Side-chain substitutions in a minibinder directed at CheX

The target is the chemotaxis protein CheX from Bacillaceae, modelled with this sequence: MLDSIKQIVPIPYEDVSVPIVQKELSLEYGVLVGVTGSVKGKILYKADADVFGSIGELMFGMALEGEMLKSFSGELGNMLSGGLCTNIFSKGVTIDITAPTIMEGNSTLSGFREAIEVEVTFQNGKKLAVGLMID

The starting design is a minibinder of 91 residues: DEVYNHATFLKVALEVFEKNGKKYALMIFLMQLRDKKGNPVYQVPIHLFELLPDGTPVLLLDEARILPGVKTVKAAKKAMDRIGEEVIDAL

Predicted structure:
Amino acid sequence: MLDSIKQIVPIPYEDVSVPIVQKELSLEYGVLVGVTGSVKGKILYKADADVFGSIGELMFGMALEGEMLKSFSGELGNMLSGGLCTNIFSKGVTIDITAPTIMEGNSTLSGFREAIEVEVTFQNGKKLAVGLMID
Amino acid sequence: DEVYNHATFLKVALEVFEKNGKKYALMIFLMQLRDKKGNPVYQVPIHLFELLPDGTPVLLLDEARILPGVKTVKAAKKAMDRIGEEVIDAL
Repeated sequence: MLDSIKQIVPIPYEDVSVPIVQKELSLEYGVLVGVTGSVKGKILYKADADVFGSIGELMFGMALEGEMLKSFSGELGNMLSGGLCTNIFSKGVTIDITAPTIMEGNSTLSGFREAIEVEVTFQNGKKLAVGLMID
Repeated sequence: DEVYNHATFLKVALEVFEKNGKKYALMIFLMQLRDKKGNPVYQVPIHLFELLPDGTPVLLLDEARILPGVKTVKAAKKAMDRIGEEVIDAL
């Protein structure tokens, strides 16, 4: 997980939380990516919108807003999910990643047995939480 | 069935330009994935926006192109540049 974030996100990280088991995940902004194939589940990338904006600004040299921010957020979710699935699931497992869904507004995800959530704190103080939900 | 082993951004580009009195933003990526055998597979996600006078982006195009037969990073980057030019020229 951390290696994937380190390779893709250009902001140096400072802290990584211990994994926390949860029954519900709440967010105001995030990217939801489905996992199908031999394993079924979802990956949630939860952060304030300005965290995604800061990553995008560093990569492109300009602030991203509105639909541009959402487009970038989705592609970042795809990138992170590809690396995450490789790291978590052993070779020889067939895995497909679904199109990302941008989640805005107060949302609560439930209906899964358990989720593992890990929060990464970057050196600029921004935080990104990654939730892995396995059906 | 595709299998993702590892996905990376090899190149990202954002170009803001004007054509026929309208402002646009082209956000384009080059991604490298791997198939079951470890061979590289290249994908080019494309996001095109019109920028309204107040700066608000409006999504015009959201697609991803697979680069079949492309086997090197150099060829993939060249294909990405050509795709970007084609998108701009189509406006």

The site on CheX is largely helical. Target residues F60, M62, L64, M68, F72 and M79 form a hydrophobic surface, with the polar S71 and E75 alongside. The binder covers it with a β-sheet: F9, V12 and L14 project from the first strand, A25, M27, F29 and M31 from the second, P45, H47 and F49 from the third, and P57 from the fourth. Its N-terminal loop makes backbone hydrogen bonds to target T86.

All structures and outcomes here are computed predictions, and none comes from an assay. Each trial is compared with the working design, the highest-ranked sequence up to that point.

1. F49→Q, in the binder's third strand, is predicted to weaken binding. F49 lies against target E67 and M68, whereas the glutamine variant cannot be placed reliably on CheX. A polar amide is probably a poor replacement for a ring beside methionine, and the starting sequence remains the working design.

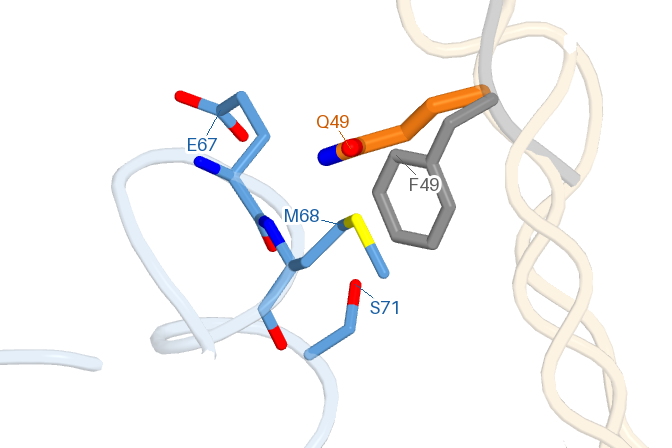
F49→Q overlaid on the earlier pose, with the old side chain in gray, the new in orange, and target E67, M68 and S71 in blue. Throughout, dashed lines are the polar contacts of just the one model drawn; the text goes by what most predictions agree on, which may be fewer bonds.

2. Y4→L, in the N-terminal loop, leaves predicted binding about the same. A backbone hydrogen bond to target T86 gives way to leucine packing against that residue. The exchange appears neutral, and Y4 stays.

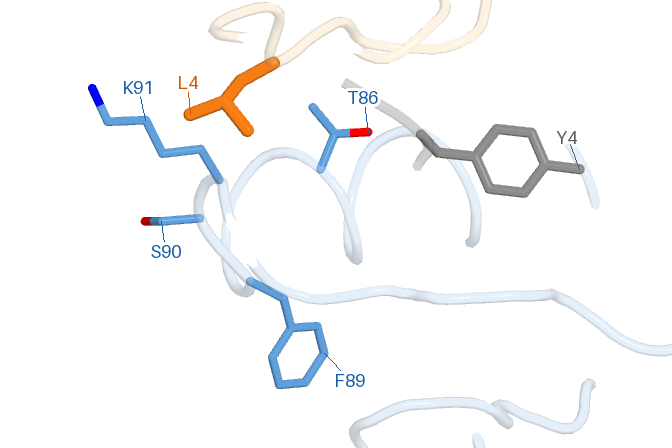
Y4→L near target T86, F89, S90 and K91, with the old binder overlaid on the new pose.

3. With Y4→F, the ranking is again essentially unchanged. The phenylalanine finds no stable partner, and the backbone bond to target T86 disappears, suggesting that this bond contributes little. The substitution is not carried forward.

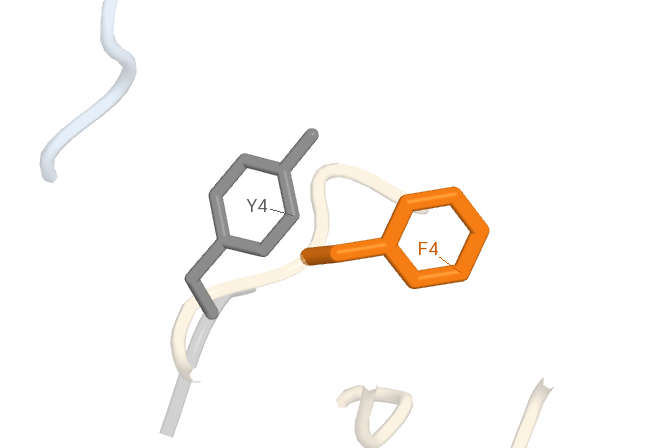
Y4→F with the old binder overlaid on the new pose and no target residue near enough to draw.

4. V12→L, in the first strand, makes no appreciable difference to predicted binding. Both side chains rest on target M59 and F60, so the added carbon reaches no new partner. The working design keeps valine.

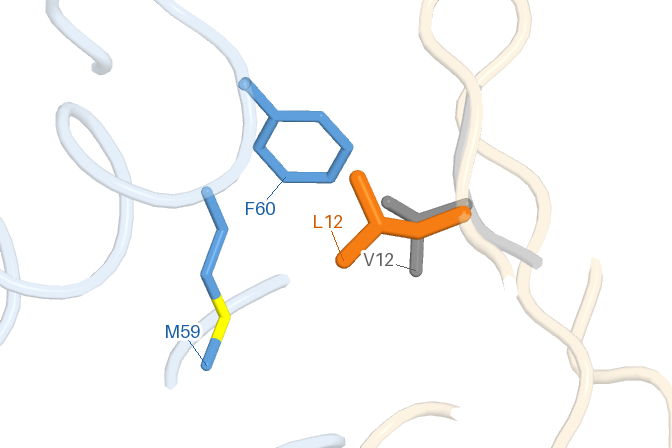
V12→L beside target M59 and F60.

5. F29→P, in the second strand, gives a poorer predicted binder. F29 contacts target F60, F72 and E75, while the variant has no dependable pose. Proline removes both the aromatic ring and a backbone NH, so lost packing and a disturbed strand are both plausible causes. F29 is retained.

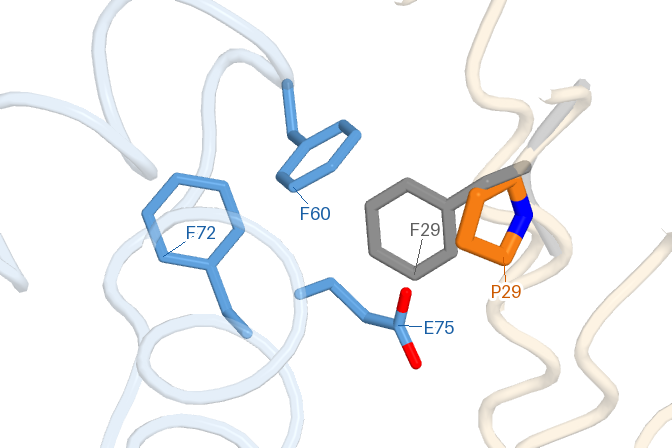
F29→P with target F60, F72 and E75.

6. M31→Y, also in the second strand, is predicted to strengthen binding. Methionine touches only target M79. Tyrosine packs against E75, N78 and M79 and hydrogen-bonds to both the side chain and backbone of E75, so a ring bearing a hydroxyl seems well suited to this partly polar patch. Elsewhere, binder H6, F29 and P57 gain contacts with target F89, M79 and G66, respectively, while binder F9 and V12 leave target M59 and F9 also leaves E75. The variant becomes the working design.

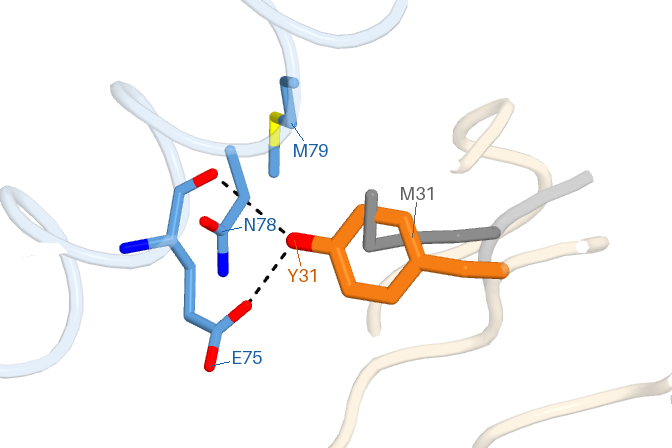
M31→Y with target E75, N78 and M79.

7. Together, L14→F in the first strand and F49→K in the third are predicted to impair binding severely. L14 normally sits among target F60, M62 and M68, and F49 against E67 and M68, but the variant's placement is too uncertain to assign contacts. Crowding at position 14, loss of the ring at 49, or both could be responsible. Neither substitution is kept.

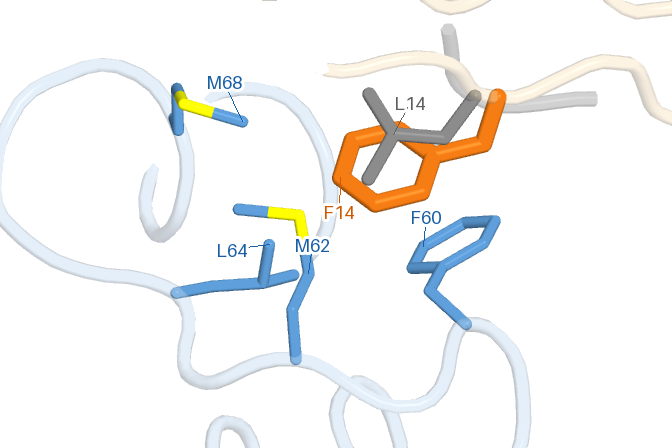
L14→F overlaid on the earlier pose, among target F60, M62, L64 and M68.

8. The variant with A7→N in the loop and P45→N in the third strand ranks higher. A7 only grazes target G82 and G83, whereas N7 hydrogen-bonds to the backbone of target N78 and, through its own backbone, to T86. N45 preserves proline's packing against target E75 and adds a hydrogen bond to it. The loop also engages a target strand, with binder Y4 against D96 and binder N5 packing on I97 and bonding to its backbone. The new polar contacts plausibly explain the gain, although neither substitution can be credited alone. Both are carried forward.

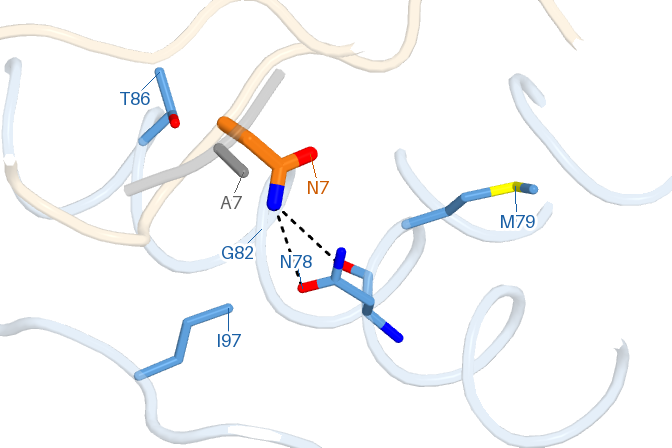
A7→N with target N78, M79, G82, T86 and I97.

9. Combining V3→Y in the loop with V12→P in the first strand is predicted to improve binding. V3 has no persistent contact, and Y3 merely brushes target D96. Proline rests on target F60 as valine does, and binder F29 regains contact with F60. These small changes do not clearly explain the result. Both substitutions enter the working design.

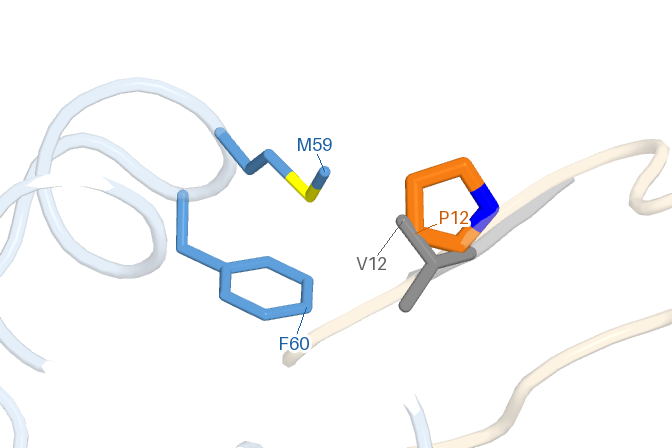
V12→P beside target M59 and F60.

10. After H47→N in the third strand, predicted binding is weaker. Histidine packs against and hydrogen-bonds to target S71 and E75. Asparagine keeps only the packing on S71, and binder L14 also loses target M68. The shorter side chain probably cannot bridge the two polar residues, so H47 stays.

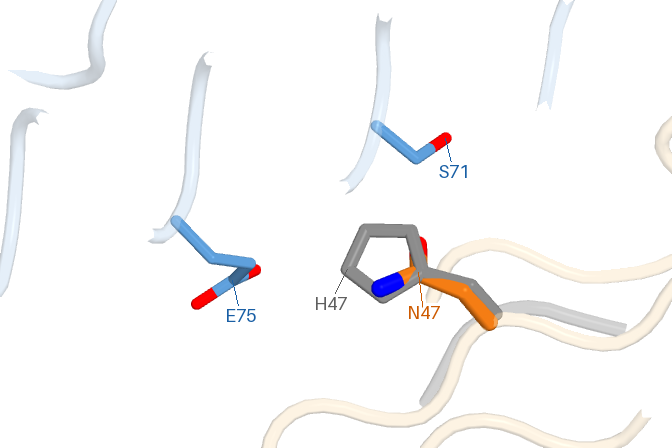
H47→N with target S71 and E75.

11. F9→Y and L14→A, both in the first strand, yield a far poorer predicted binder. F9 now packs against target I8 and M79, but tyrosine holds no steady contact. Alanine retains target F60 while giving up M62 and M68. Hydrophobic contact is thus lost at two places along the strand, which likely accounts for the large decline. The pair is discarded.

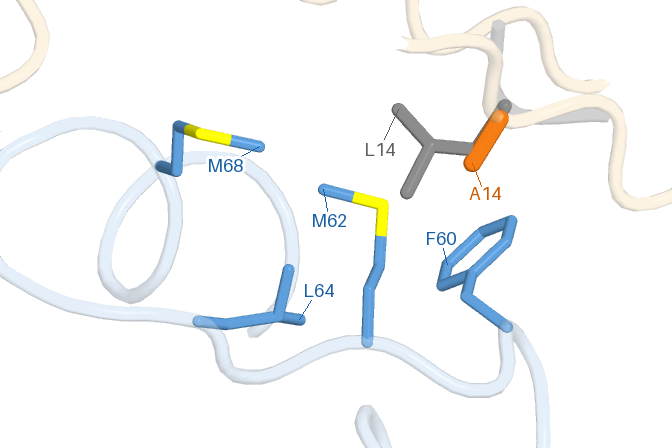
L14→A among target F60, M62, L64 and M68.

12. With Y31→F and F49→Y, the design ranks much lower. F31 still lies on target N78 and M79 but loses its packing and hydrogen bonds with E75. Y49 keeps target E67 and M68 and adds a hydrogen bond to S71. In the binder's loop, Y4 parts from target F89 and D96, and H6 from C85. The missing hydroxyl at position 31 is a plausible cause, though a cost from Y49 cannot be excluded. The working design is unchanged.

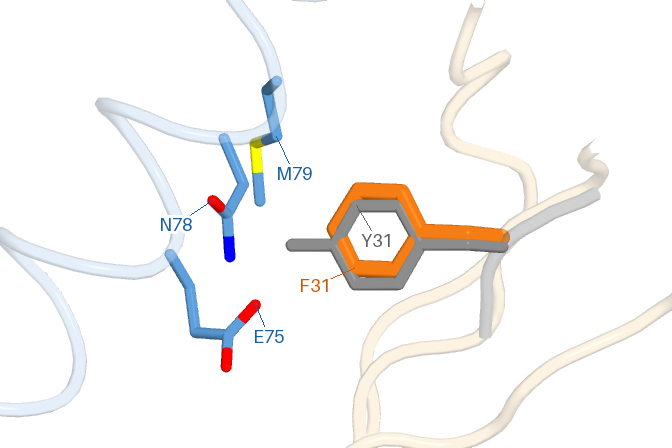
Y31→F with target E75, N78 and M79.

13. P12→A, paired with L59→E in the fourth strand, has little effect on predicted binding. Alanine contacts target F60 just as proline does, and binder residue 59 only skims target S71 in either form. Binder H47 loses its hydrogen bond to S71 without an evident net cost. Proline therefore seems dispensable at position 12, but the variant offers no advantage and is not adopted.

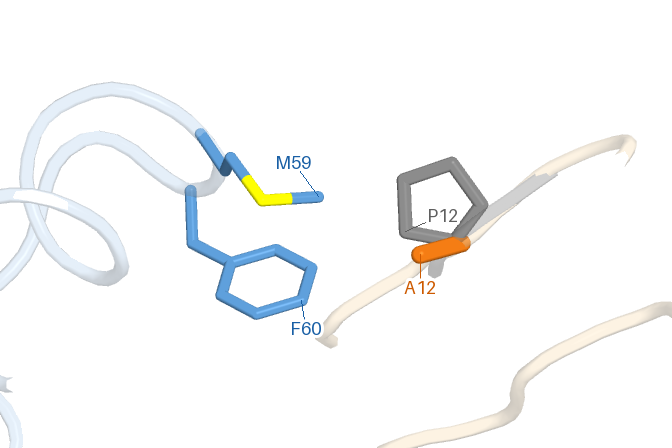
P12→A beside target M59 and F60.

14. P12→W is predicted to impair binding. Tryptophan reaches target M59 as well as F60, yet binder Y4 and H6 lose target F89, and binder L14 loses M68. Since smaller residues up to leucine appear tolerated here, the bulky indole may shift the binder at the expense of distant contacts. P12 is retained.

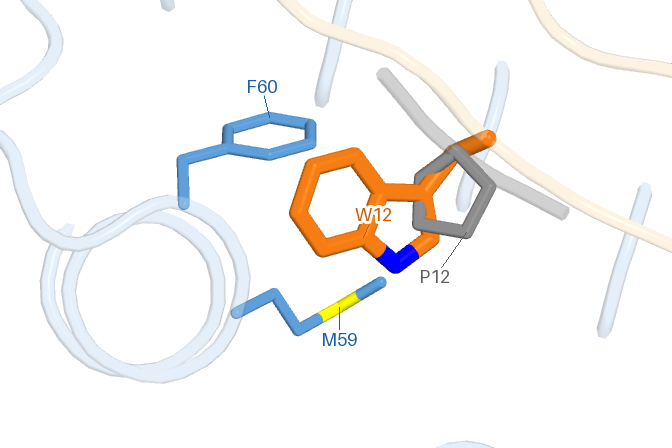
P12→W beside target M59 and F60.

15. The F9→W variant ranks lower. Of phenylalanine's target partners, I8 and M79, tryptophan keeps only M79. The neighbouring loop rearranges: binder Y4 trades target F89 for T94 and binder N5 gains packing on D96, while hydrogen bonds from binder H6 to target D96 and binder N7 to target N78 disappear. The larger ring apparently fits less well beside the loop, and F9 stays.

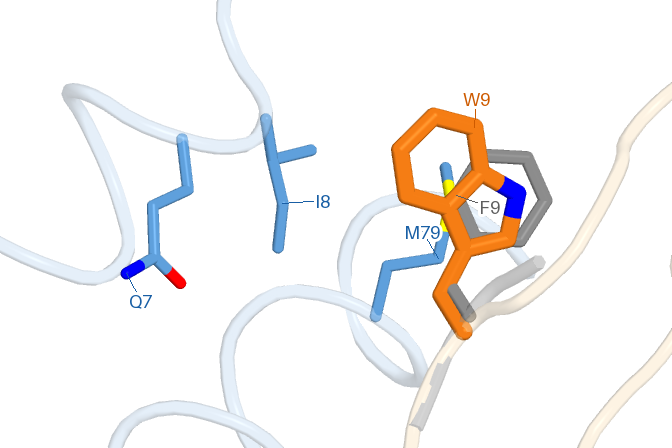
F9→W with target Q7, I8 and M79.

16. When F9→Y is combined with M27→F in the second strand, predicted binding is much weaker. Y9 holds target M79 but loses I8. F27 keeps methionine's contacts with target F60, M68 and F72 and adds L64, and binder F49 picks up S71. However, binder Y4 loses target F89 and D96, and binder H6 loses its backbone bond to D96. A hydroxyl in nonpolar surroundings, a rigid ring replacing a flexible chain, or both may unsettle the fit. Neither is carried forward.

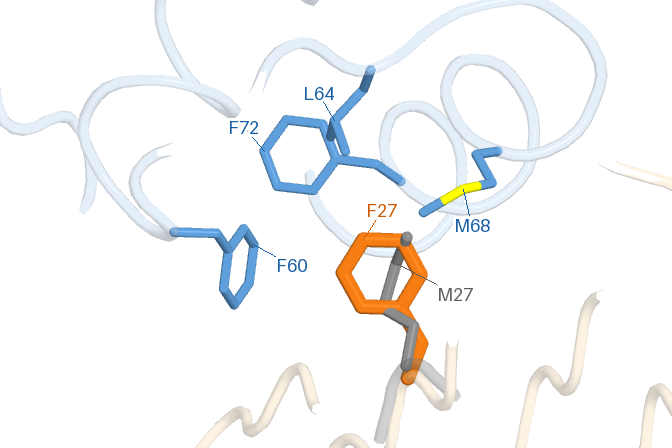
M27→F among target F60, L64, M68 and F72.

17. Y4→M with Y31→L is predicted to weaken binding greatly. M4 keeps target F89 but not D96. L31 makes only glancing contact with target E75, forfeiting tyrosine's hydrogen bonds and its packing on N78 and M79. Binder H6 also loses target C85 and its backbone bond to D96. As in trial 12, the result suggests that Y31 matters without isolating its loss, and both tyrosines stay.

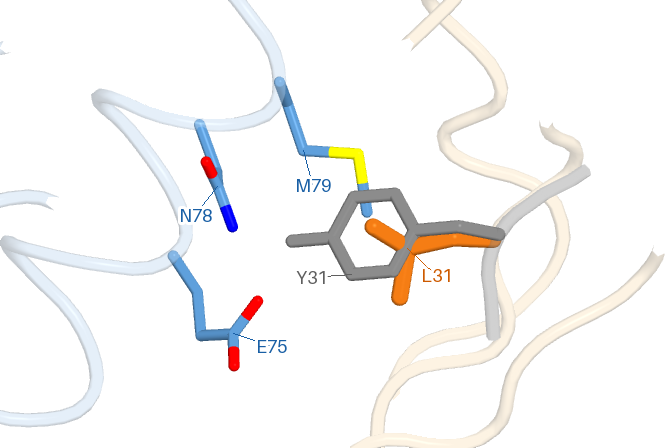
Y31→L with target E75, N78 and M79.

18. M27→W produces a poorer predicted binder. Tryptophan adds target L64 to methionine's partners F60, M68 and F72, and binder L59 gains E67. Meanwhile, binder Y4 and L14 lose target F89 and M68, respectively, and binder N5 loses its bond to the backbone of target I97. As may happen with phenylalanine, extra bulk here seems to gain local contact while displacing other parts of the interface. M27 is retained.

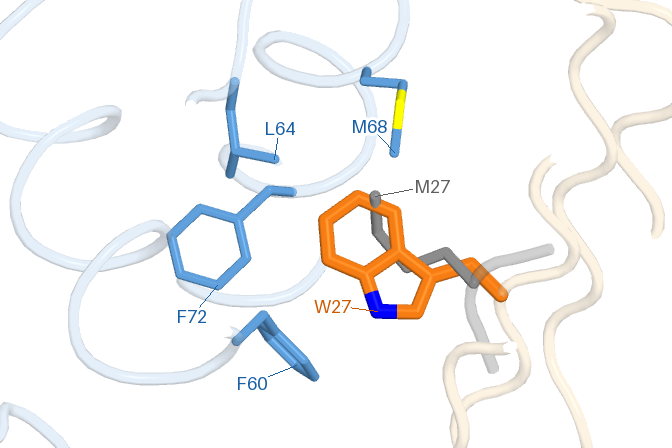
M27→W among target F60, L64, M68 and F72.

The best design overall is the one from trial 9. It carries V3→Y, A7→N, V12→P, M31→Y and P45→N, its interface is modelled with confidence, and its predicted binding is far stronger than that of the starting design.

Its sequence is: DEYYNHNTFLKPALEVFEKNGKKYALMIFLYQLRDKKGNPVYQVNIHLFELLPDGTPVLLLDEARILPGVKTVKAAKKAMDRIGEEVIDAL

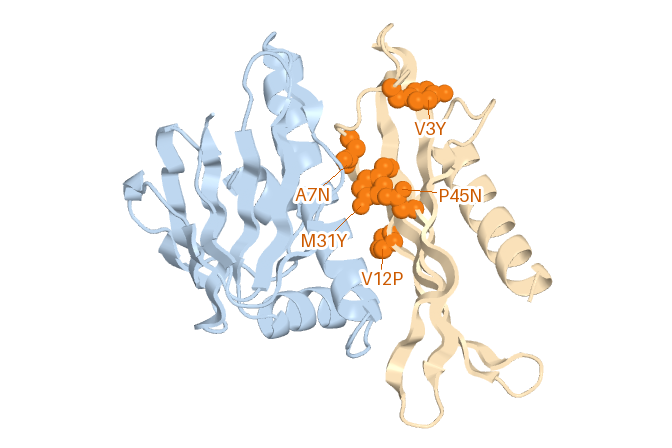
The final complex, with CheX in pale blue, the binder in pale orange and the side chains that differ from the start as orange spheres.

Against CheX, the predictions favor a sheet whose nonpolar side chains closely match the hydrophobic surface. Binder F9 covers target I8 and M79, while binder L14, M27, F29 and F49 cover the patch formed by target F60, M62, M68 and F72, supported by binder V16, A25 and P57. Position 12 appears to need only a small or medium nonpolar residue against target F60.

Along the polar margin, the predictions favor hydrogen-bonding side chains around target E75: tyrosine at binder position 31 and histidine at 47, each supported by a single substitution, and asparagine at 45, tested only together with asparagine at 7. Binder loop residues 4 to 7 extend the interface, packing against target C85 and F89 and forming backbone-mediated bonds with N78, T86, D96 and I97.

The changes to avoid in the binder are tryptophan at 9, 12 or 27, proline at 29, asparagine at 47 and glutamine at 49. Tyrosine at 9, phenylalanine at 27, lysine or tyrosine at 49, resizing L14 and replacing Y31 are also disfavored, although that evidence comes from paired substitutions. A larger side chain that touches more of the target is not expected to help if the loop and the rest of the sheet lose their contacts in exchange.